# Side-chain substitutions in a nanobody facing a helical bundle

A helical surface that mixes charged, polar and greasy side chains poses a double problem: a binder must cover the nonpolar patches while finding partners for the polar groups it buries. The target here is a four helix bundle protein from Bacteria candidate phyla, possibly a single domain of it, and the binder is a nanobody. Nothing has been assayed, so all structures and effects on binding are model predictions.

Target sequence: MQFLNGFRKLIVWQEAHKLTVQIYKETAGFPKTELYGITNQLRRASSSIGAQIAEGSRMKTAAHRSVYYERAYASAAEVDNFLQLSLDLKYFRHENYENVLSAVNRVSYLLHQLIESLEK

Starting nanobody: QVQLQESGGGLVQAGGSLRLSCAVSGSTIIILSTGWYRQAPGKQREFVASIDIFGRIVYRDSVKGRFTISRDNAKNTVYLQMNSLKPEDTAVYYCNARIMYSIRVGGEYDYWGQGTQVTVSS

This is the structural model for those sequences.
Amino acid sequence: MQFLNGFRKLIVWQEAHKLTVQIYKETAGFPKTELYGITNQLRRASSSIGAQIAEGSRMKTAAHRSVYYERAYASAAEVDNFLQLSLDLKYFRHENYENVLSAVNRVSYLLHQLIESLEK
Amino acid sequence: QVQLQESGGGLVQAGGSLRLSCAVSGSTIIILSTGWYRQAPGKQREFVASIDIFGRIVYRDSVKGRFTISRDNAKNTVYLQMNSLKPEDTAVYYCNARIMYSIRVGGEYDYWGQGTQVTVSS
């Protein structure tokens, strides 16, 4: 039985992975007092998106895949939440925040479309 | 081909108002966000306001309460209503759009208008 590396071919996984890398880069400049606070939360939530997509891609039914993609969608909302908090605490310049938010919106839009396609 | 067409700039006295418009044209695009940036002579371009695909609105602190961003999705047009204008608002205002061409390609493309001058006299 040949193993197919299917999740890495999904555009939404590729975009989620890029977002996670970007989050690690941006949070590297956050105050050290946040290492186990907002920094940890952003890194956990963003990496969870790709992980849930990868797990879902191994499910045999559309219903099972949808459960994991919904969890990925929820993790993207967590990233959005902590990004807003980071902006309000002045950990981001507006320009950097806009760049990361755009990546979150792209991932969220793609997940929404993927989930809708499974409900048909 | 994606194009941004700005309008509405001009000269106005302090305390006055202007309304900027930016129409985004192009076939088969997903607009992730639209917004406004500005650049005064000798300064870096700075963020003013944005509205994203989910309706999230963000303002630069110095314009909050005076400027209002809105959009018309049917026309792919974003507006910036600028009230209580101050001389320090004098700048070239640039429309920005961040787009994705298709869900099959992903990625993000950043487009800018040519700019429209806003001059606020004291």

Numbering runs sequentially along each chain, without an antibody scheme. Each round alters the template, meaning the best design so far, and is compared with it.

## Round 1: D110S

Binder Asp110, in CDR3, has no lasting contact with the target. Serine brings a predicted gain and enters the template. Ser110 makes no steady contact either, but binder Ile103 now reaches target Gln113, so removing the charge may help indirectly by letting the loop settle differently.

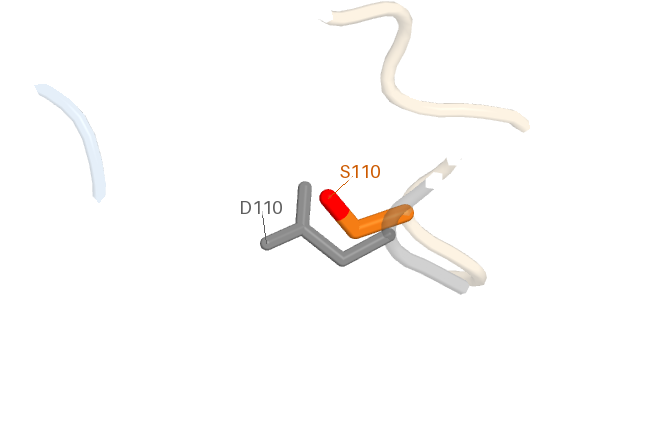
D110S, with no target residue near enough to draw; close-ups show old side chains in gray, new ones in orange and target residues in blue. These views use one predicted model apiece and draw its polar contacts as dashes; the description keeps to bonds found in a majority of the models.

## Round 2: I103F

In CDR3, Ile103 rests against target Tyr109, Leu110 and Gln113. The variant scores far below the template. Phe103 holds none of these contacts, and binder Phe54 loses target Tyr109, although new contacts appear elsewhere, including binder Val105 with target Ile11. The ring probably fits this patch poorly and shifts the pose.

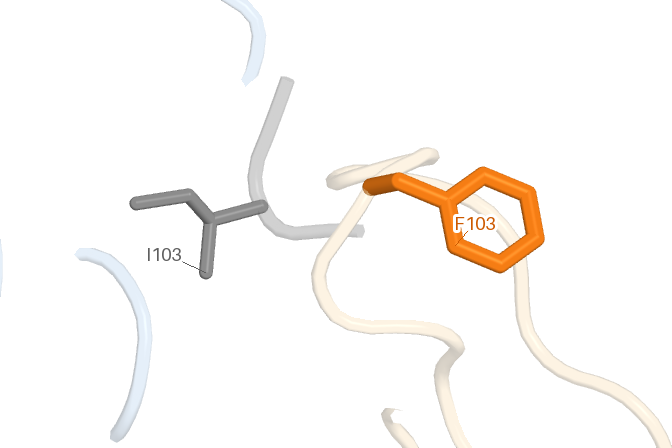
I103F, with the old binder overlaid on the new pose and no target residue in range.

## Round 3: Y59M

Tyr59 of CDR2 only grazes target His94. With methionine, predicted binding is improved, and the substitution is kept. Met59 touches His94 just as lightly, so the contacts do not explain the gain.

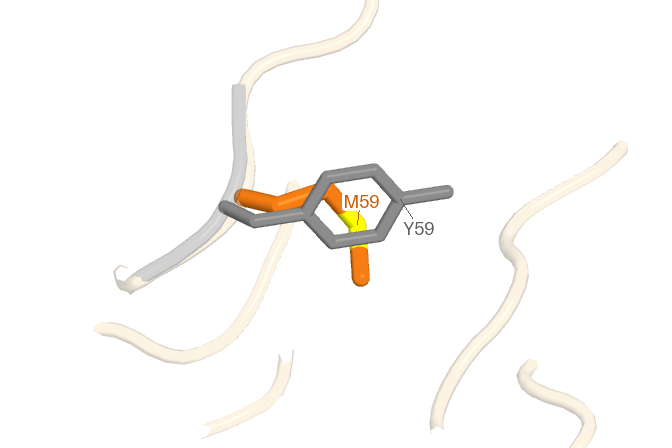
Y59M, with no target residue close enough to show.

## Round 4: F54V

The ring of Phe54, in CDR2, lies across target Asn105, Ser108 and Tyr109. Valine is expected to reduce affinity sharply. The model can no longer place the binder reliably, suggesting that a short side chain cannot span this stretch of helix.

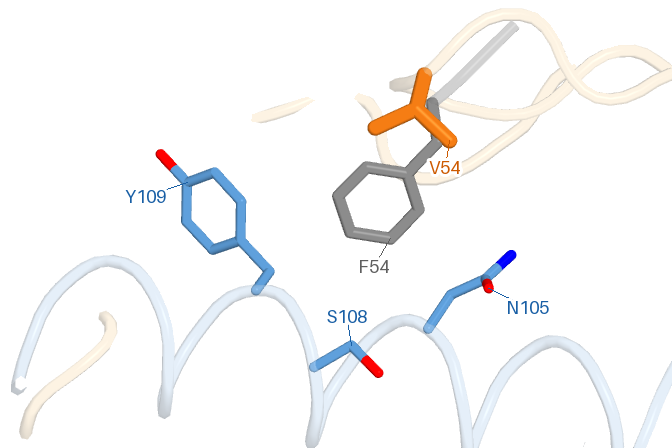
F54V, overlaid on the earlier pose, with target Asn105, Ser108 and Tyr109.

## Round 5: V58L+M100V

Val58 in CDR2 sits against target Tyr97, while Met100 in CDR3 covers target Tyr109 and Leu110. The pair causes a large predicted loss and leaves the binding mode uncertain. Leucine may crowd its site, or valine may lack methionine's reach; the effects cannot be separated.

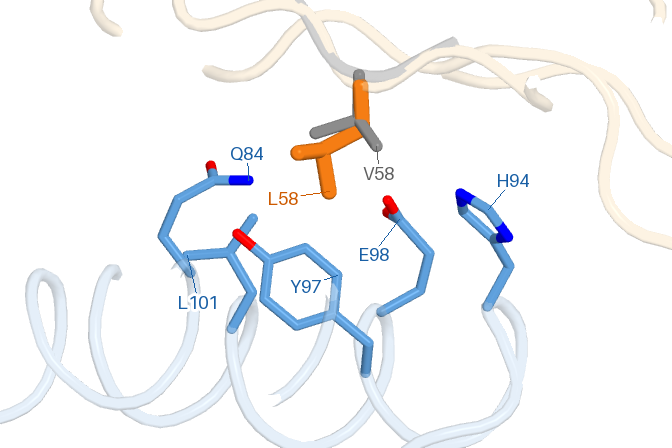
V58L, overlaid on the earlier pose, with target Gln84, His94, Tyr97, Glu98 and Leu101.

## Round 6: G107Y

Gly107 in CDR3 hydrogen-bonds through its backbone to target Glu15. The tyrosine variant underperforms badly in silico. That bond disappears and Tyr107 finds no stable partner, though the backbone of binder Gly106 now bonds to target Arg106. Glycine may permit a loop shape that a bulky residue disfavors.

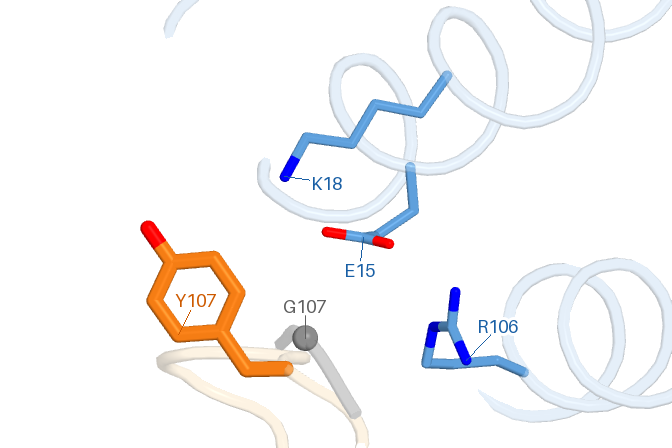
G107Y with target Glu15, Lys18 and Arg106.

## Round 7: L32T

Leu32 of CDR1 leans on target Arg106. Threonine reduces predicted binding. Thr32 only brushes target Ser102 and Arg106, probably because it offers less nonpolar surface to the arginine's long side chain.

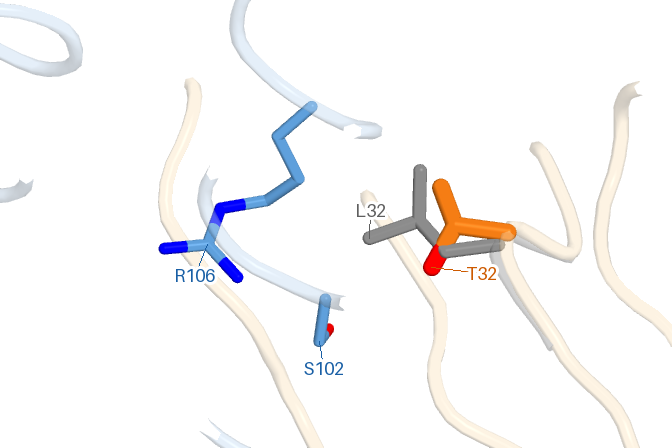
L32T with target Ser102 and Arg106.

## Round 8: V58W

Binder Val58, which contacts target Tyr97, is now changed alone. The result is a large predicted loss, and no dependable complex emerges. An indole is probably too big for this space, which would also fit crowding by leucine in round 5 without proving it.

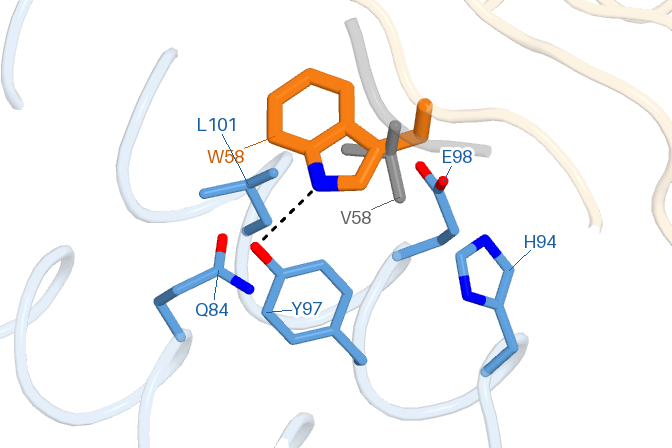
V58W with target Gln84, His94, Tyr97, Glu98 and Leu101.

## Round 9: R98T

Arg98 of CDR3 hydrogen-bonds to target Asn99 and lies against target Ser102. Threonine scores far below the template. The binder's placement becomes unreliable, plausibly because so short a residue cannot reach these partners and offers no positive charge near target Glu98.

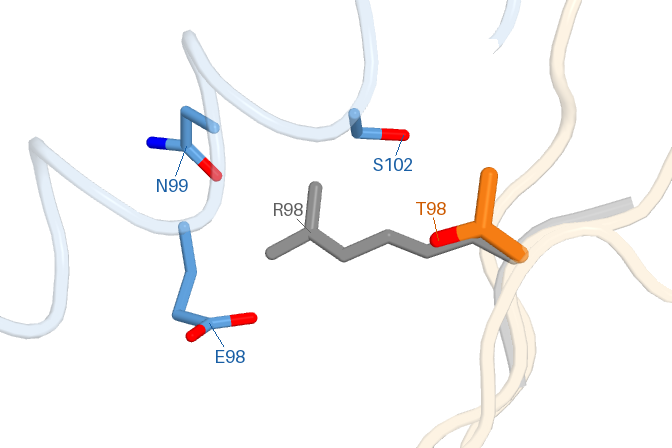
R98T, overlaid on the earlier pose, with target Glu98, Asn99 and Ser102.

## Round 10: R98K

The same binder arginine, with its contacts to target Asn99 and Ser102, becomes lysine. This is expected to reduce affinity, though less than threonine does. Lys98 merely skims both residues, and the hydrogen bond is gone. Charge alone seems insufficient: the reach and flat, hydrogen-bonding tip of arginine probably matter too.

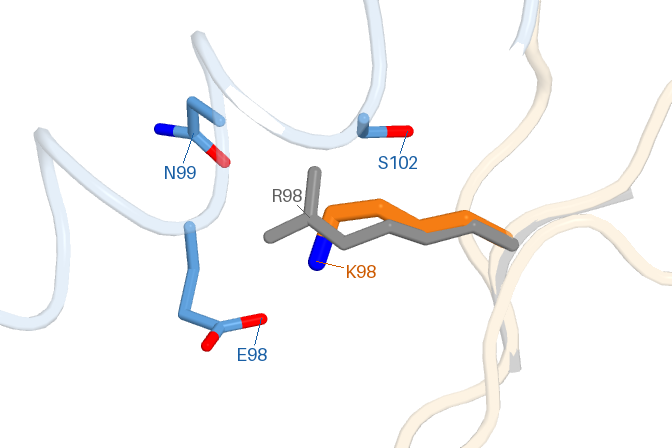
R98K with target Glu98, Asn99 and Ser102.

## Round 11: R104L

Arg104 in CDR3 makes glancing contact with target Ile11. With leucine, predicted binding is essentially unchanged, and the template keeps arginine. Leu104 meets Ile11 just as lightly, so the charge appears dispensable.

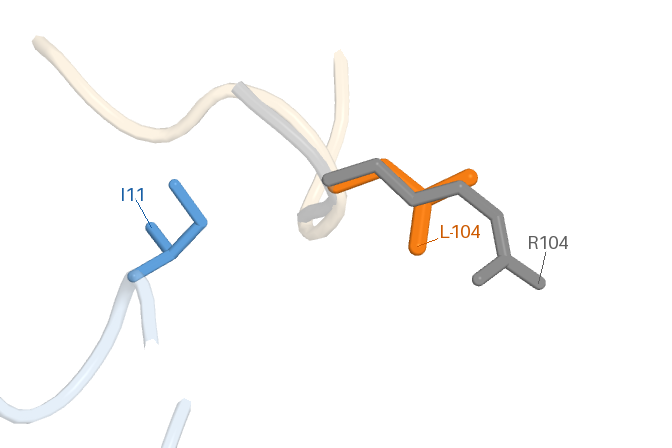
R104L with target Ile11.

## Round 12: D52S+R56K

In CDR2, Asp52 hydrogen-bonds to target Asn105, while Arg56 forms a salt bridge with target Asp80 and a hydrogen bond to target Tyr97. The double variant outperforms the template in silico and replaces it. Ser52 only grazes Asn105, but Lys56 keeps both of arginine's interactions, adds a hydrogen bond to target Gln84 and lies along target Leu101. The compact amine may suit this polar cluster, or serine may spare the cost of burying a charge; neither substitution is tested alone.

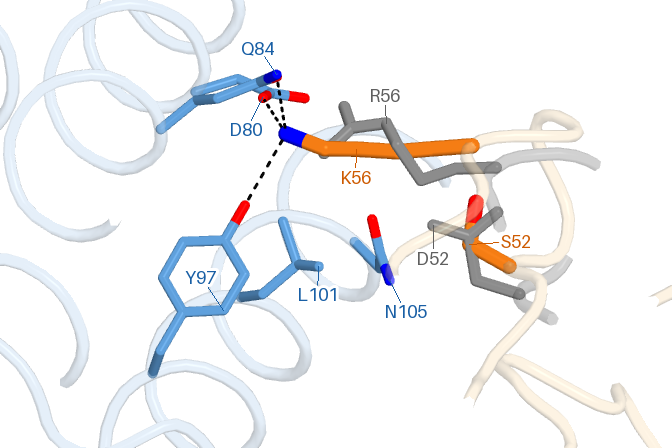
D52S+R56K with target Asp80, Gln84, Tyr97, Leu101 and Asn105.

## Round 13: I53G

Ile53 of CDR2 presses against target Tyr109. Glycine produces a large predicted loss. Gly53 has no persistent contact, so the likely cost is lost nonpolar cover for the ring, perhaps with a looser loop.

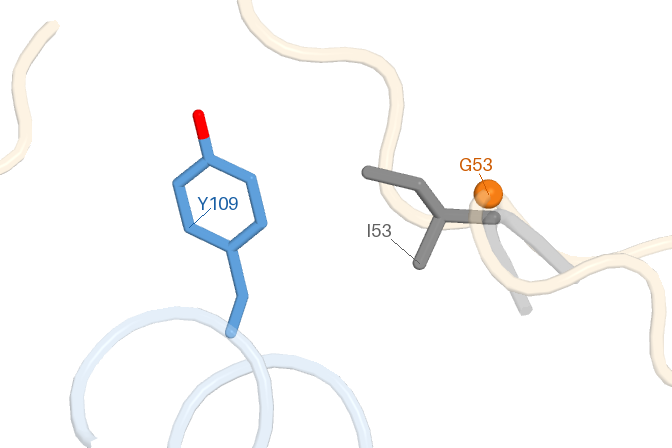
I53G with target Tyr109.

## Round 14: I30L+I103L

Ile30 in CDR1 contacts target Tyr109, and Ile103 in CDR3 contacts target Tyr109, Leu110 and Gln113. Together the leucines are expected to reduce affinity greatly. Both still touch Tyr109 and Leu103 keeps Leu110, but Gln113 is released. Binder Met100 also loses target Leu110, and binder Arg98 loses target Ser102. Side-chain branching appears to matter here, although neither substitution can be blamed individually.

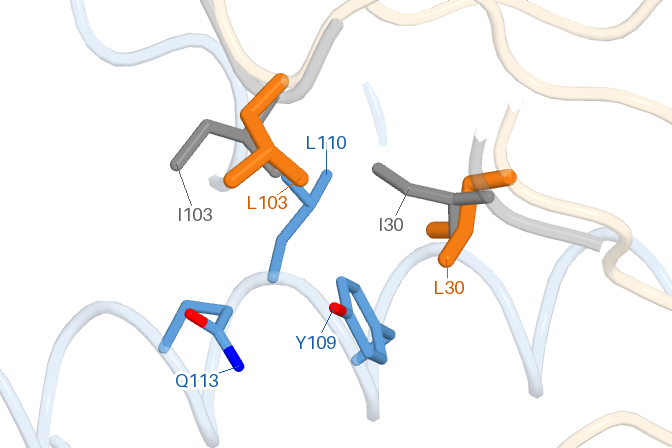
I30L+I103L with target Tyr109, Leu110 and Gln113.

## Round 15: M59T

Binder Met59 is in marginal contact with target His94. Threonine scores about level with the template, which retains methionine. Thr59 is equally peripheral, suggesting that the gain in round 3 owes more to removing tyrosine than to adding methionine.

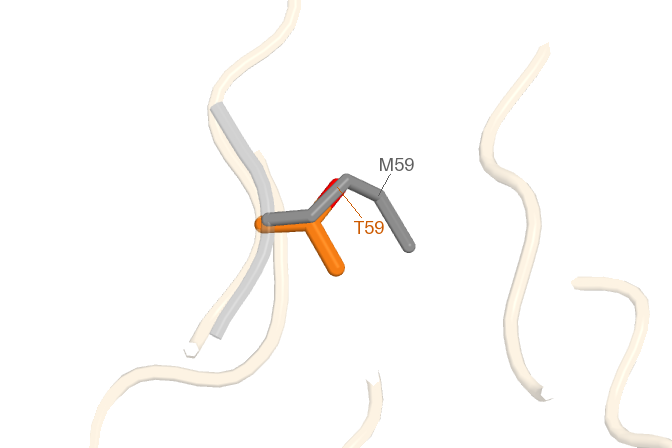
M59T, with no target residue within drawing distance.

## Round 16: L32F

Binder Leu32, lying against target Arg106, is exchanged for an aromatic residue. Predicted binding is greatly reduced, and the model settles on no trustworthy arrangement. Taken with L32T, this suggests a site that needs nonpolar bulk but cannot accommodate a rigid ring.

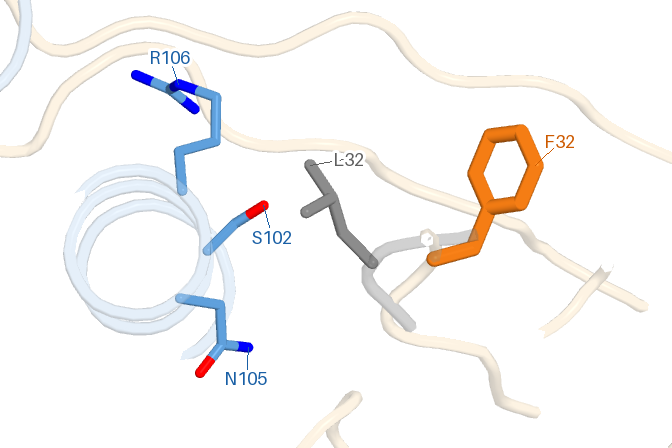
L32F, overlaid on the earlier pose, with target Ser102, Asn105 and Arg106.

## Round 17: R104G

Binder Arg104 has only its faint contact with target Ile11. The glycine variant underperforms in silico. Gly104 makes no steady contact, and neighboring Ile103 leaves target Tyr109 and Leu110. Binder Arg98 trades packing against target Ser102 for Asn99, while binder Ile53 gains target Asn105. Since leucine is tolerated, glycine's flexibility probably unsettles the loop.

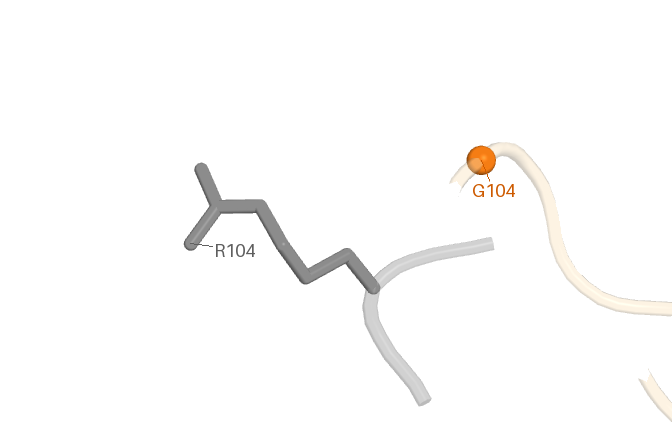
R104G, with the old binder overlaid on the new pose and no target residue in range.

## The resulting design

The best design is the template from round 12, carrying D52S+R56K+Y59M+D110S. It scores far above the starting nanobody, and its interface is predicted with confidence.

Final nanobody: QVQLQESGGGLVQAGGSLRLSCAVSGSTIIILSTGWYRQAPGKQREFVASISIFGKIVMRDSVKGRFTISRDNAKNTVYLQMNSLKPEDTAVYYCNARIMYSIRVGGEYSYWGQGTQVTVSS

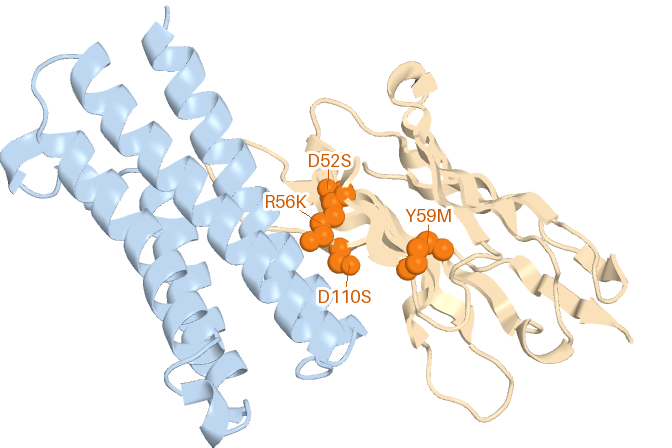
The final complex, with the target in pale blue, the binder in pale orange and side chains that differ from the start as orange spheres.

## What the predictions favor

The predictions favor close nonpolar cover of target Tyr109, supplied by binder Ile30, Ile53, Phe54, Met100 and Ile103, the last two also covering target Leu110. Binder position 54 appears to need a broad ring, 53 a substantial aliphatic side chain, and 103 the shape of isoleucine. Binder Leu32 suits target Arg106, and the small Val58 suits target Tyr97.

Among polar contacts, the model prefers binder Arg98 against target Asn99 and Ser102, and Lys56, in combination with Ser52, against target Asp80, Gln84 and Tyr97. Binder Gly107 preserves a backbone bond to target Glu15. Other binder contacts persist but go untested: Phe47 with target His94, Glu95 and Glu98, Ser50 with target Glu98, and the salt bridges from Asp61 to target Lys90 and from Glu108 to target Arg106.

The substitutions to avoid, by these predictions, are aromatic rings at binder positions 32, 58, 103 and 107, smaller side chains at 32, 53, 54 and 98, and glycine at 104. The remaining predicted gains come from the binder's periphery, where serine is favored over aspartate at 110 and methionine over tyrosine at 59, with threonine serving about as well there.